The target was the transcriptional repressor NrdR from Clostridia.

Target sequence: MKCPVCNYHDSRVLDSRPVDDDASIKRRRECPMCGKRFTTYEVVDTVPIDVVKRSGKHEFFDKHKLMLGIQRACQKRPVNAEVIAASIEAELQNSIVNEVTSHDIGEMVLKRLRDIDIVSYIRFASVYREFTDIDSFMEEIRSLSKGRPRKPKKSAEAKTEEKTEESGEGTKKSAT

Starting minibinder sequence: SPEFYIRLVKKALEILAEEFGEEEAEEFRREFERILRENPNDVDLLIEFLVKIIRYIKRKEAAQ

Here is the predicted structure of the unmutated complex.
């Protein structure tokens, strides 16, 4: 930490203690060049996540906006939009990338809804995806109903997310 | 909007009829007509009915 008086490039920590219900760390520092003592606060940095929209425009990820979008699509359904939005935020924050597409976020929502409520999944997907190909949307819905997920091959387009696996019979591997 | 889901149900009924014959689809068509008459704007009911048809198709395919 740069000295606020003489601009020496470093300072040493004399004391540290948590403050604000352990949300911040208060540190006393001393400049080794001029002896100035000063206080700094260390807080968790929430690095902004950049969302690239379909238009190519950028906006920052907004958990509250995402939560409201989920609530609107899943009204009256047994879905906790706040929990879903918080889970997505946590996944994005733990990612090594600071940029995602709006498509990626939509897919993250759909992945969670698939396991919670099929009706909510279909409603969100229909709003999120345009009416460009009803046959393709129909095929997606058929893949969600009962039975085991098909082992994806290249044609299945790489959704290897899989919840339970275990059938134990001659598992056909994806064609390499 | 309910129009999108109405089209999806119609497509599912076409698939059922093509794969297993019109007789198999007839009971589902009658139920669909009742839904549209009594609950024309109930999107969740349309989606639930769509899922019912798809599950039926999958069961029939597995029994083959």
């Amino acid at each position: 930490m740069k000295c606020p008086v003489c601009n020496y490039h470093d300072s040493r920590v004399l004391d540290s203690r948590p403050v604000d219900d352990d949300a911040s760390i208060k540190r006393r520092r001393e400049c080794p060049m001029c002896g100035k003592r000063f206080t700094t606060y260390e807080v968790v940095d929430t690095v902004p996540i950049d969302v690239v929209k379909r238009s190519g425009k950028h906006e920052f990820f907004d958990k509250h906006k995402l939560m409201l979008g989920i609530q609107r699509a899943c009204q009256k359904r047994p879905v906790n939009a706040e929990v879903i939005a918080a889970s997505i935020e946590a996944e994005l924050q733990n990612s090594i990338v600071n940029e995602v597409t709006s498509h990626d976020i939509g897919e993250m929502v759909l992945k969670r809804l698939r396991d919670i409520d099929i009706v909510s999944y279909i409603r969100f997907a229909s709003v999120y995806r345009e009416f460009t190909d009803i046959d393709s949307f129909m095929e997606e819905i058929r893949s969600l109903s009962k039975g085991r997920p098909r082992k994806p091959k290249k044609s299945a387009e790489a959704k290897t997310e899989e919840k339970t696996e275990e059938s134990g019979e001659g598992t056909k591997k994806s064609a390499t | 909007s309910p129009e999108f889901y109405i089209r999806l149900v119609k497509k599912a009924l076409e698939i059922l009829a093509e794969e297993f014959g019109e007789e198999e689809a007839e009971e589902f068509r009658r139920e669909f007509e009742r839904i549209l008459r009594e609950n024309p704007n109930d999107v969740d009911l349309l989606i639930e009915f769509l899922v019912k048809i798809i599950r039926y198709i999958k069961r029939k395919e597995a029994a083959q």

Nothing was measured in a laboratory: every structure and outcome described here was a computational prediction.

## Design 1: D44N

The replacement D44N removed a negative charge from helix 3 of the binder, where Asp44 had formed salt bridges with the target's Arg77 and Arg123 and rested against Val119. The design was flagged as probably binding more tightly than its parent, the best design so far, which here was the starting sequence.

Asn44 stayed against Arg77 and Val119 and formed hydrogen bonds to Arg123 and the backbone of target Gln75. An amide can donate a hydrogen bond as well as accept one, which may have suited this site better than a carboxylate did. D44N was carried forward.

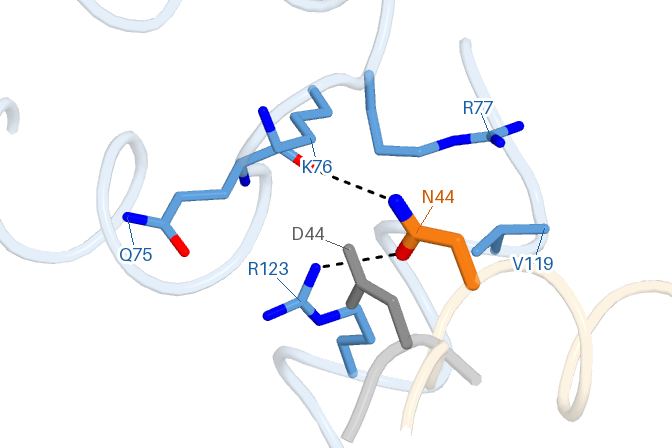
D44N, with the old side chain in gray, the new one in orange, and target residues including Gln75, Arg77, Val119 and Arg123 in blue. Here and below, any dashes link polar atoms that lie close in one sampled model; the description keeps to bonds found in a majority of the models.

## Design 2: K11R

K11R exchanged one basic residue for another in helix 1, where Lys11 had paired with the target's Asp135 and touched Ile134 and Met138. With this replacement, the prediction suggested, the binder might well bind more avidly than the parent.

Arg11 kept the same partners. Elsewhere, binder Ile54 gained contact with target Ile141, while binder Ala12 lost Met138. The broad, flat guanidinium group perhaps fitted better between the acid and its nonpolar neighbors, though the contacts did not establish this. The design became the parent.

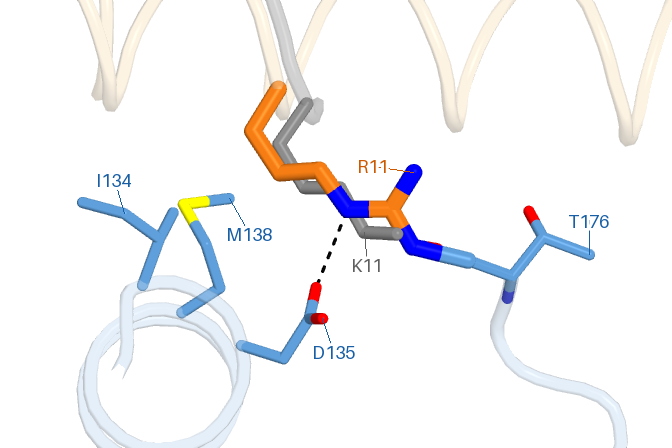
K11R beside target Ile134, Asp135 and Met138.

## Design 3: R7A, N41D and I54Y

R7A, N41D and I54Y were made together. Arg7 had leaned on the target's Ile134, Ile54 had lain against Met138, Ile141 and Arg142, and the loop residue Asn41 had no lasting partner. As long as all three were included, the binder was expected to underperform the parent.

Ala7 only grazed Ile134, and binder Phe4 lost that contact. Tyr54 kept the isoleucine's partners, and Asp41 found none. Poorer coverage of Ile134 was a plausible cause, but no single replacement could be blamed, and none was kept.

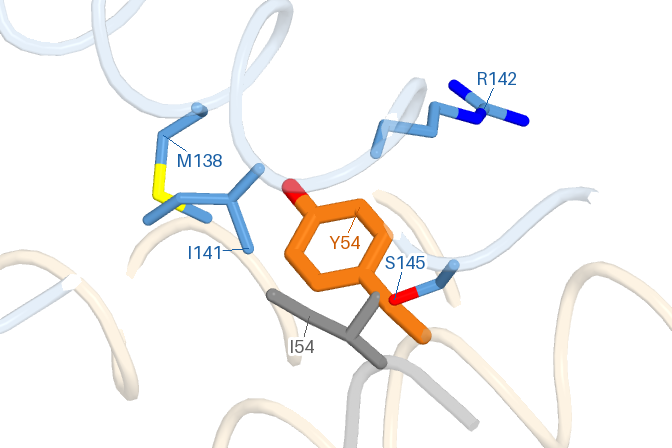
I54Y with target Met138, Ile141, Arg142 and Ser145.

## Design 4: E18N, K58D and E61W

This design combined E18N, K58D and E61W. Glu18 had no stable contact, Lys58 had sat against the target's like-charged Lys146, and Glu61 had formed a salt bridge with Arg142. Compared with the parent, the set produced looser predicted binding and was dropped.

The binder shifted on the target. Asp58 now paired with Arg142, Trp61 merely rested against it, and Asn18 remained free. Binder Ile15 and Asn44 picked up contacts with Met138 and Val119, respectively, but Phe4 and Arg7 lost Ile134, and Leu8 lost Met138. The altered charge pairing may have unseated helix 1.

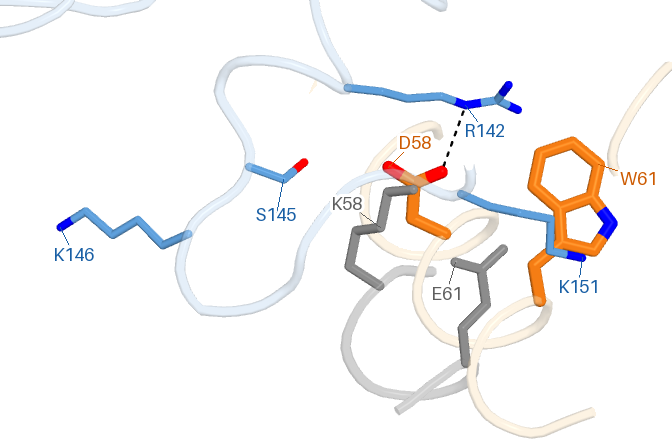
K58D and E61W near target Arg142, Ser145 and Lys146.

## Design 5: I57L

I57L moved the branch point of a helix 3 side chain that had only brushed the target's Arg142. It left the binder's predicted hold about as it was in the parent.

Leu57 was just as peripheral, so the difference in shape probably mattered little. The parent was retained.

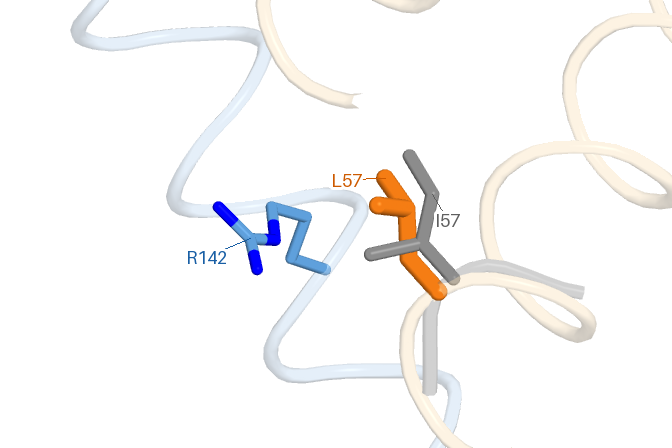
I57L next to target Arg142.

## Design 6: R11S, I15W and R55T

R11S, I15W and R55T altered both contacting helices. Arg11 had engaged the target's Ile134, Asp135 and Met138, whereas Ile15 had only skimmed Met138 and Arg142, and Arg55 had scarcely reached Ile118. The design was flagged as probably binding far more loosely than the parent.

The binder could not be placed reliably, so its new contacts were unknown. Serine was probably too short to do the work of Arg11, and tryptophan may have crowded the interface, but neither effect was isolated. All three replacements were discarded.

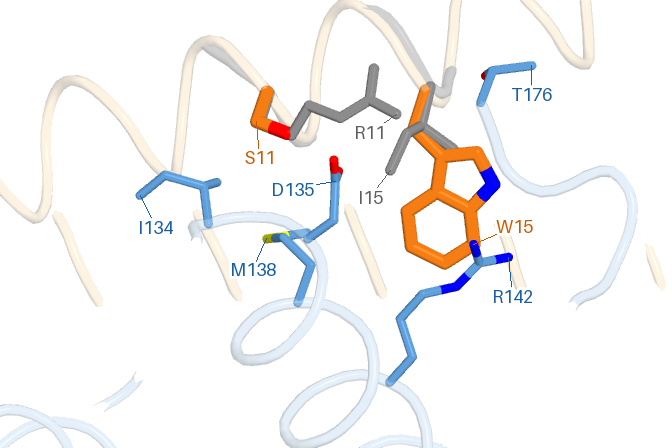
R11S and I15W, laid onto the parent's pose, with target Ile134, Asp135, Met138 and Arg142.

## Design 7: I47A

I47A cut back a helix 3 side chain that had nestled among the target's Val119, Ile122 and Arg123. With alanine there, the modelled binder seemed likely to bind less avidly than the parent.

Ala47 retained only a glancing contact with Val119, and binder Tyr5 no longer pressed against target Ser126. A new hydrogen bond from binder Lys58 to the backbone of target Ser145 did not compensate. A methyl group was apparently too small to cover this patch, and Ile47 stayed.

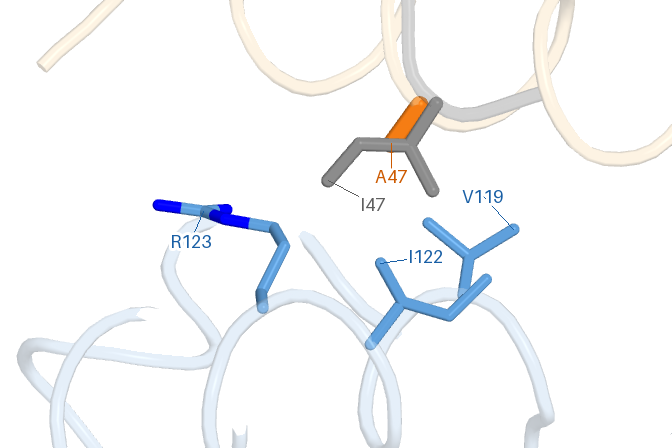
I47A with target Val119, Ile122 and Arg123.

## Design 8: E18Q

E18Q neutralized a helix 1 glutamate that had made no persistent contact with the target. With this replacement included, the binder was predicted to track the parent closely.

Gln18 likewise had no partner, suggesting that charge at this position contributed little to recognition. The replacement was not adopted.

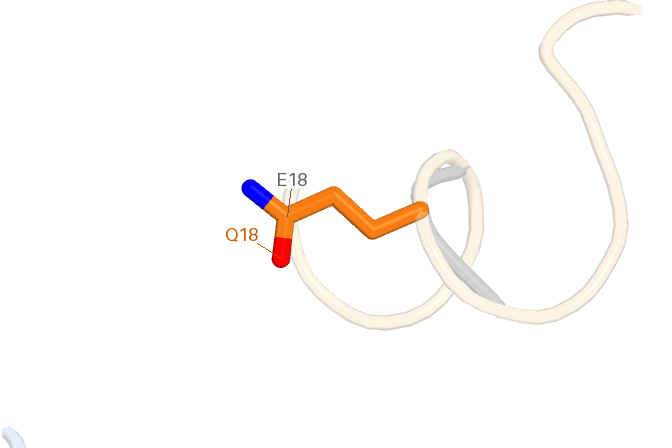
E18Q, with the parent laid onto the new pose and no target residue near enough to draw.

## Design 9: R7H, R11L and I54L

R7H, R11L and I54L all fell within the interface. Arg7 had touched the target's Ile134; Arg11 had paired with Asp135 while covering Ile134 and Met138; and Ile54 had met Met138, Ile141 and Arg142. Relative to the parent, the combination produced much looser computed binding and was set aside.

No dependable binding arrangement emerged. As in design 6, Arg11 had given way to a residue unable to form a salt bridge with Asp135. That made its loss a reasonable suspect, although other replacements accompanied it both times.

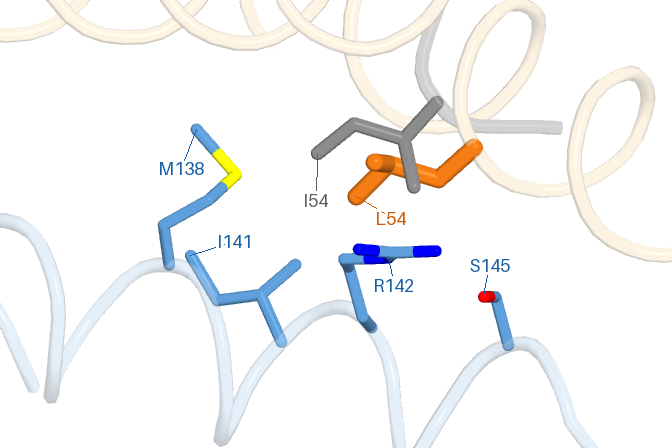
I54L near target Met138, Ile141, Arg142 and Ser145.

## Design 10: I54Q

I54Q put a polar side chain where isoleucine had lain against the target's Met138, Ile141 and Arg142. It left the modelled grip on the target essentially unchanged.

Gln54 still touched Met138 and Ile141 and formed a hydrogen bond to Arg142. Binder Asn44 gained contact with Val119, and Leu50 with Ile141. Against this, binder Phe4 lost Ile134, Arg11 lost Met138, and Glu19 lost a salt bridge with Arg142. Gains and losses seemed to cancel, and the parent stood.

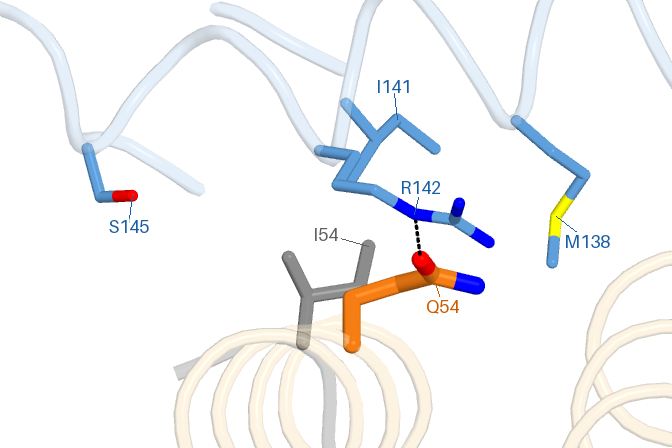
I54Q among target Met138, Ile141, Arg142 and Ser145.

## Design 11: K58E

K58E reversed the charge of Lys58, which had lain against another positive residue, the target's Lys146. The prediction flagged this design as probably a tighter binder than the parent.

Glu58 settled against target Ser145, and binder Ala12 regained Met138. No new salt bridge appeared, so relief of repulsion was the likelier explanation. Design 4 had also placed an acid here, but a shorter one, and alongside two other replacements that could have masked a benefit. K58E was carried forward.

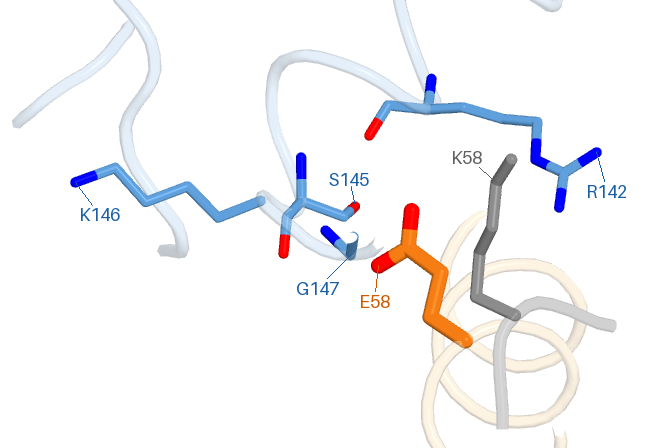
K58E with target Arg142, Ser145, Lys146 and Gly147.

## Design 12: L50S

L50S introduced a small polar residue into helix 3, where Leu50 had touched the target's Met138. With serine there, the calculation indicated, the binder might well bind less avidly than the parent.

Ser50 made no lasting contact, and the binder shifted, its Leu8 reaching target Ile141 as its Ala12 left Met138. The leucine had probably helped to seat the helices around the methionine. Leu50 was retained.

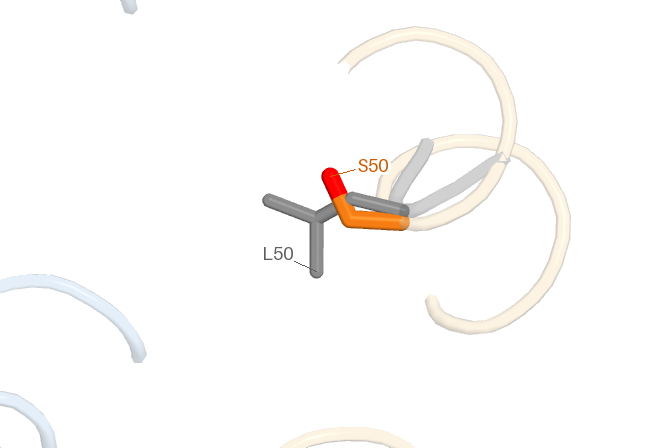
L50S, with the parent laid onto the new pose and no target residue within drawing range.

## Design 13: S1N

S1N changed the binder's first residue, which had no regular partner on the target. As long as this was the only replacement, predicted binding stayed close to that of the parent.

Asn1 also remained unengaged, as might be expected at a chain end. A salt bridge appeared between binder Glu58 and target Lys146 without evident benefit, and the parent was kept.

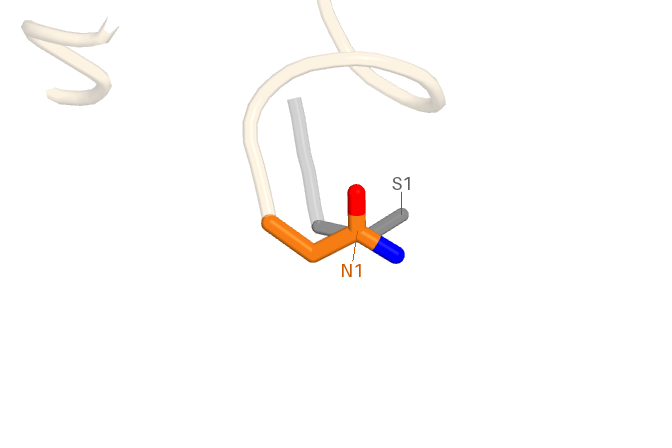
S1N, with no target residue close enough to be shown.

## Design 14: A12I

A12I enlarged a helix 1 alanine that had sat against the target's Met138. When compared with the parent, it produced looser predicted binding.

Ile12 still touched Met138, but binder Ile54 no longer did, and a new hydrogen bond from Glu58 to the backbone of target Lys146 did not make up the difference. The branched side chain may have crowded the space that both helices shared around the methionine. Ala12 remained.

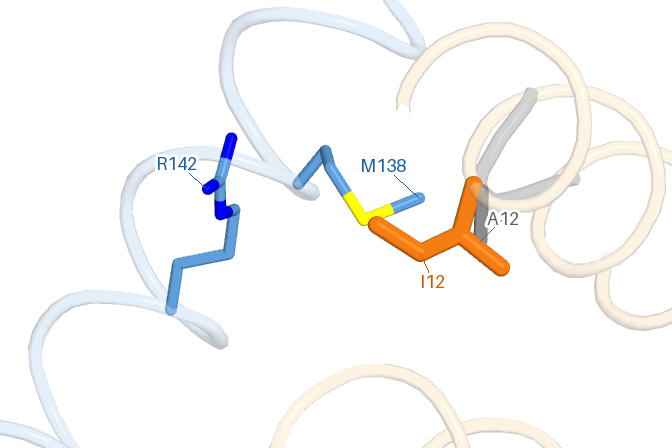
A12I beside target Met138 and Arg142.

## Design 15: I47L, I54L and I57L

I47L, I54L and I57L converted three helix 3 isoleucines to their isomer. Ile47 had contacted the target's Val119, Ile122 and Arg123; Ile54 had contacted Met138, Ile141 and Arg142; and Ile57 had grazed Arg142. Together the replacements left the predicted hold tighter than the parent's.

Each leucine kept its predecessor's partners, and binder Tyr5 gained contact with Arg123. Leucine branches farther from the backbone and favors helices more than isoleucine does, so a steadier helix or a subtly better fit was plausible. I57L alone had been neutral in an earlier parent, and I54L had been part of the much poorer design 9, so credit could go only to the set. It became the parent.

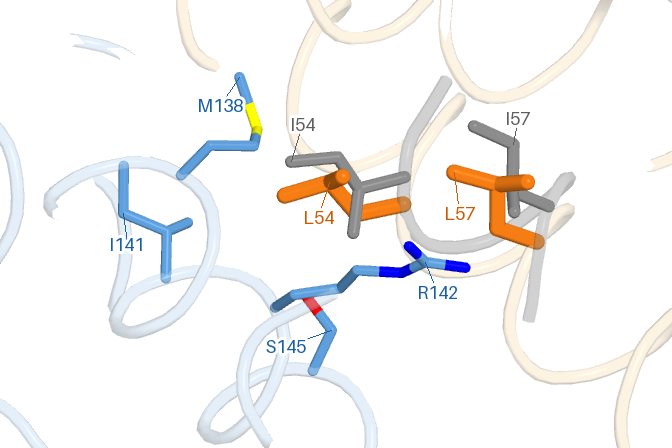
I54L and I57L with target Met138, Ile141, Arg142 and Ser145.

## Design 16: Y56E

Y56E substituted an acid for a helix 3 tyrosine that had no sustained contact with the target. The design was flagged as probably indistinguishable from the parent in binding.

Glu56 found no partner either, which may explain the tolerance. Binder Leu50 and Leu54 both lost touch with target Met138, and the contacts did not reveal why this cost so little. The replacement was not kept.

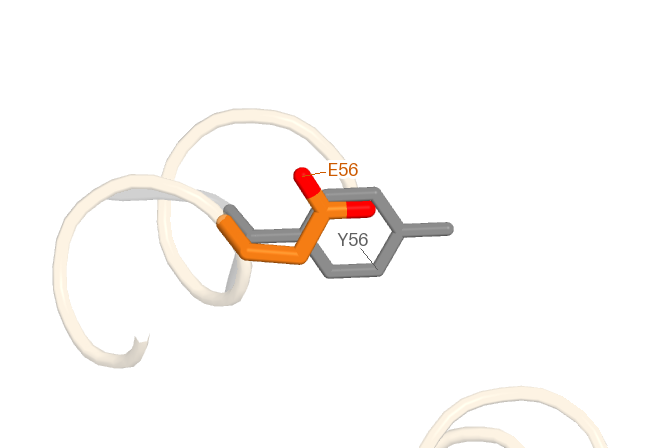
Y56E, with no target residue near enough to appear.

## Design 17: L13I

L13I reshaped a helix 1 side chain that had not consistently reached the target. With isoleucine there, the modelled binder seemed likely to bind much as before.

Ile13 also stayed out of the interface, and the exchange was probably mild enough to be absorbed, although binder Leu54 lost contact with target Met138. The parent was retained.

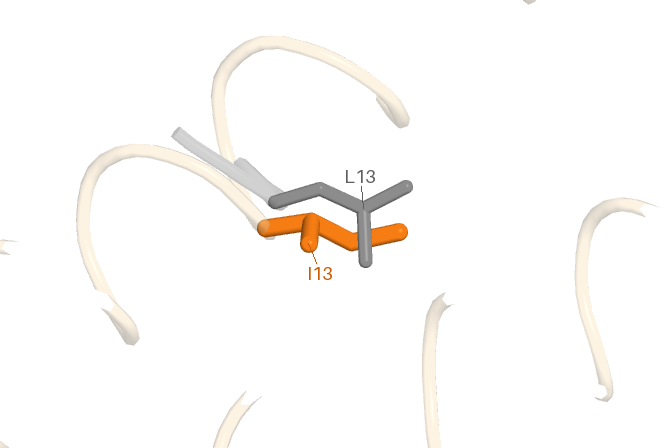
L13I, with no target residue in drawing range.

## What the predictions favored

The best binder overall was design 15, which carried K11R, D44N, I47L, I54L, I57L and K58E. It was predicted to bind far better than the starting design, and its interface was modelled with confidence.

Final sequence: SPEFYIRLVKRALEILAEEFGEEEAEEFRREFERILRENPNDVNLLLEFLVKILRYLERKEAAQ

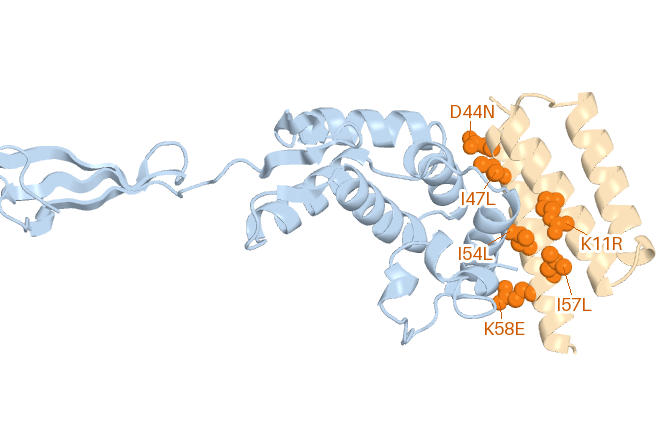
The whole final complex, with the target in pale blue, the binder in pale orange and the side chains that differ from the start as orange spheres.

The predictions favored a binder that covered the target's nonpolar helical surface with two helices of its own. On helix 1, aromatic Phe4 and Tyr5 met the target's Ser126, Phe4 and Leu8 covered Ile134 and Phe137, and a small Ala12 sat against Met138. On helix 3, aliphatic side chains at 47, 50, 51 and 54 spanned the target's Ile118, Val119, Ile122, Met138 and Ile141. Leucines at 47, 54 and 57 were preferred as a group, though position 54 also tolerated glutamine.

Around this core, the favored polar residues matched their local partners: arginine at 11 for the target's Asp135, a neutral amide at 44 for Arg123 and the Gln75 backbone, and glutamate at 58 beside Lys146. Binder Glu48 paired with Arg77, and Glu19 and Glu61 with Arg142, although none of these three was tested alone. Single replacements at the outlying positions 1, 13, 18, 56 and 57 made little difference.

The predictions argued against small side chains at 47 or 50, branched bulk at 12, and a positive charge at 58. Less certainly, because it happened only alongside other replacements, they argued against giving up the basic residue at 11.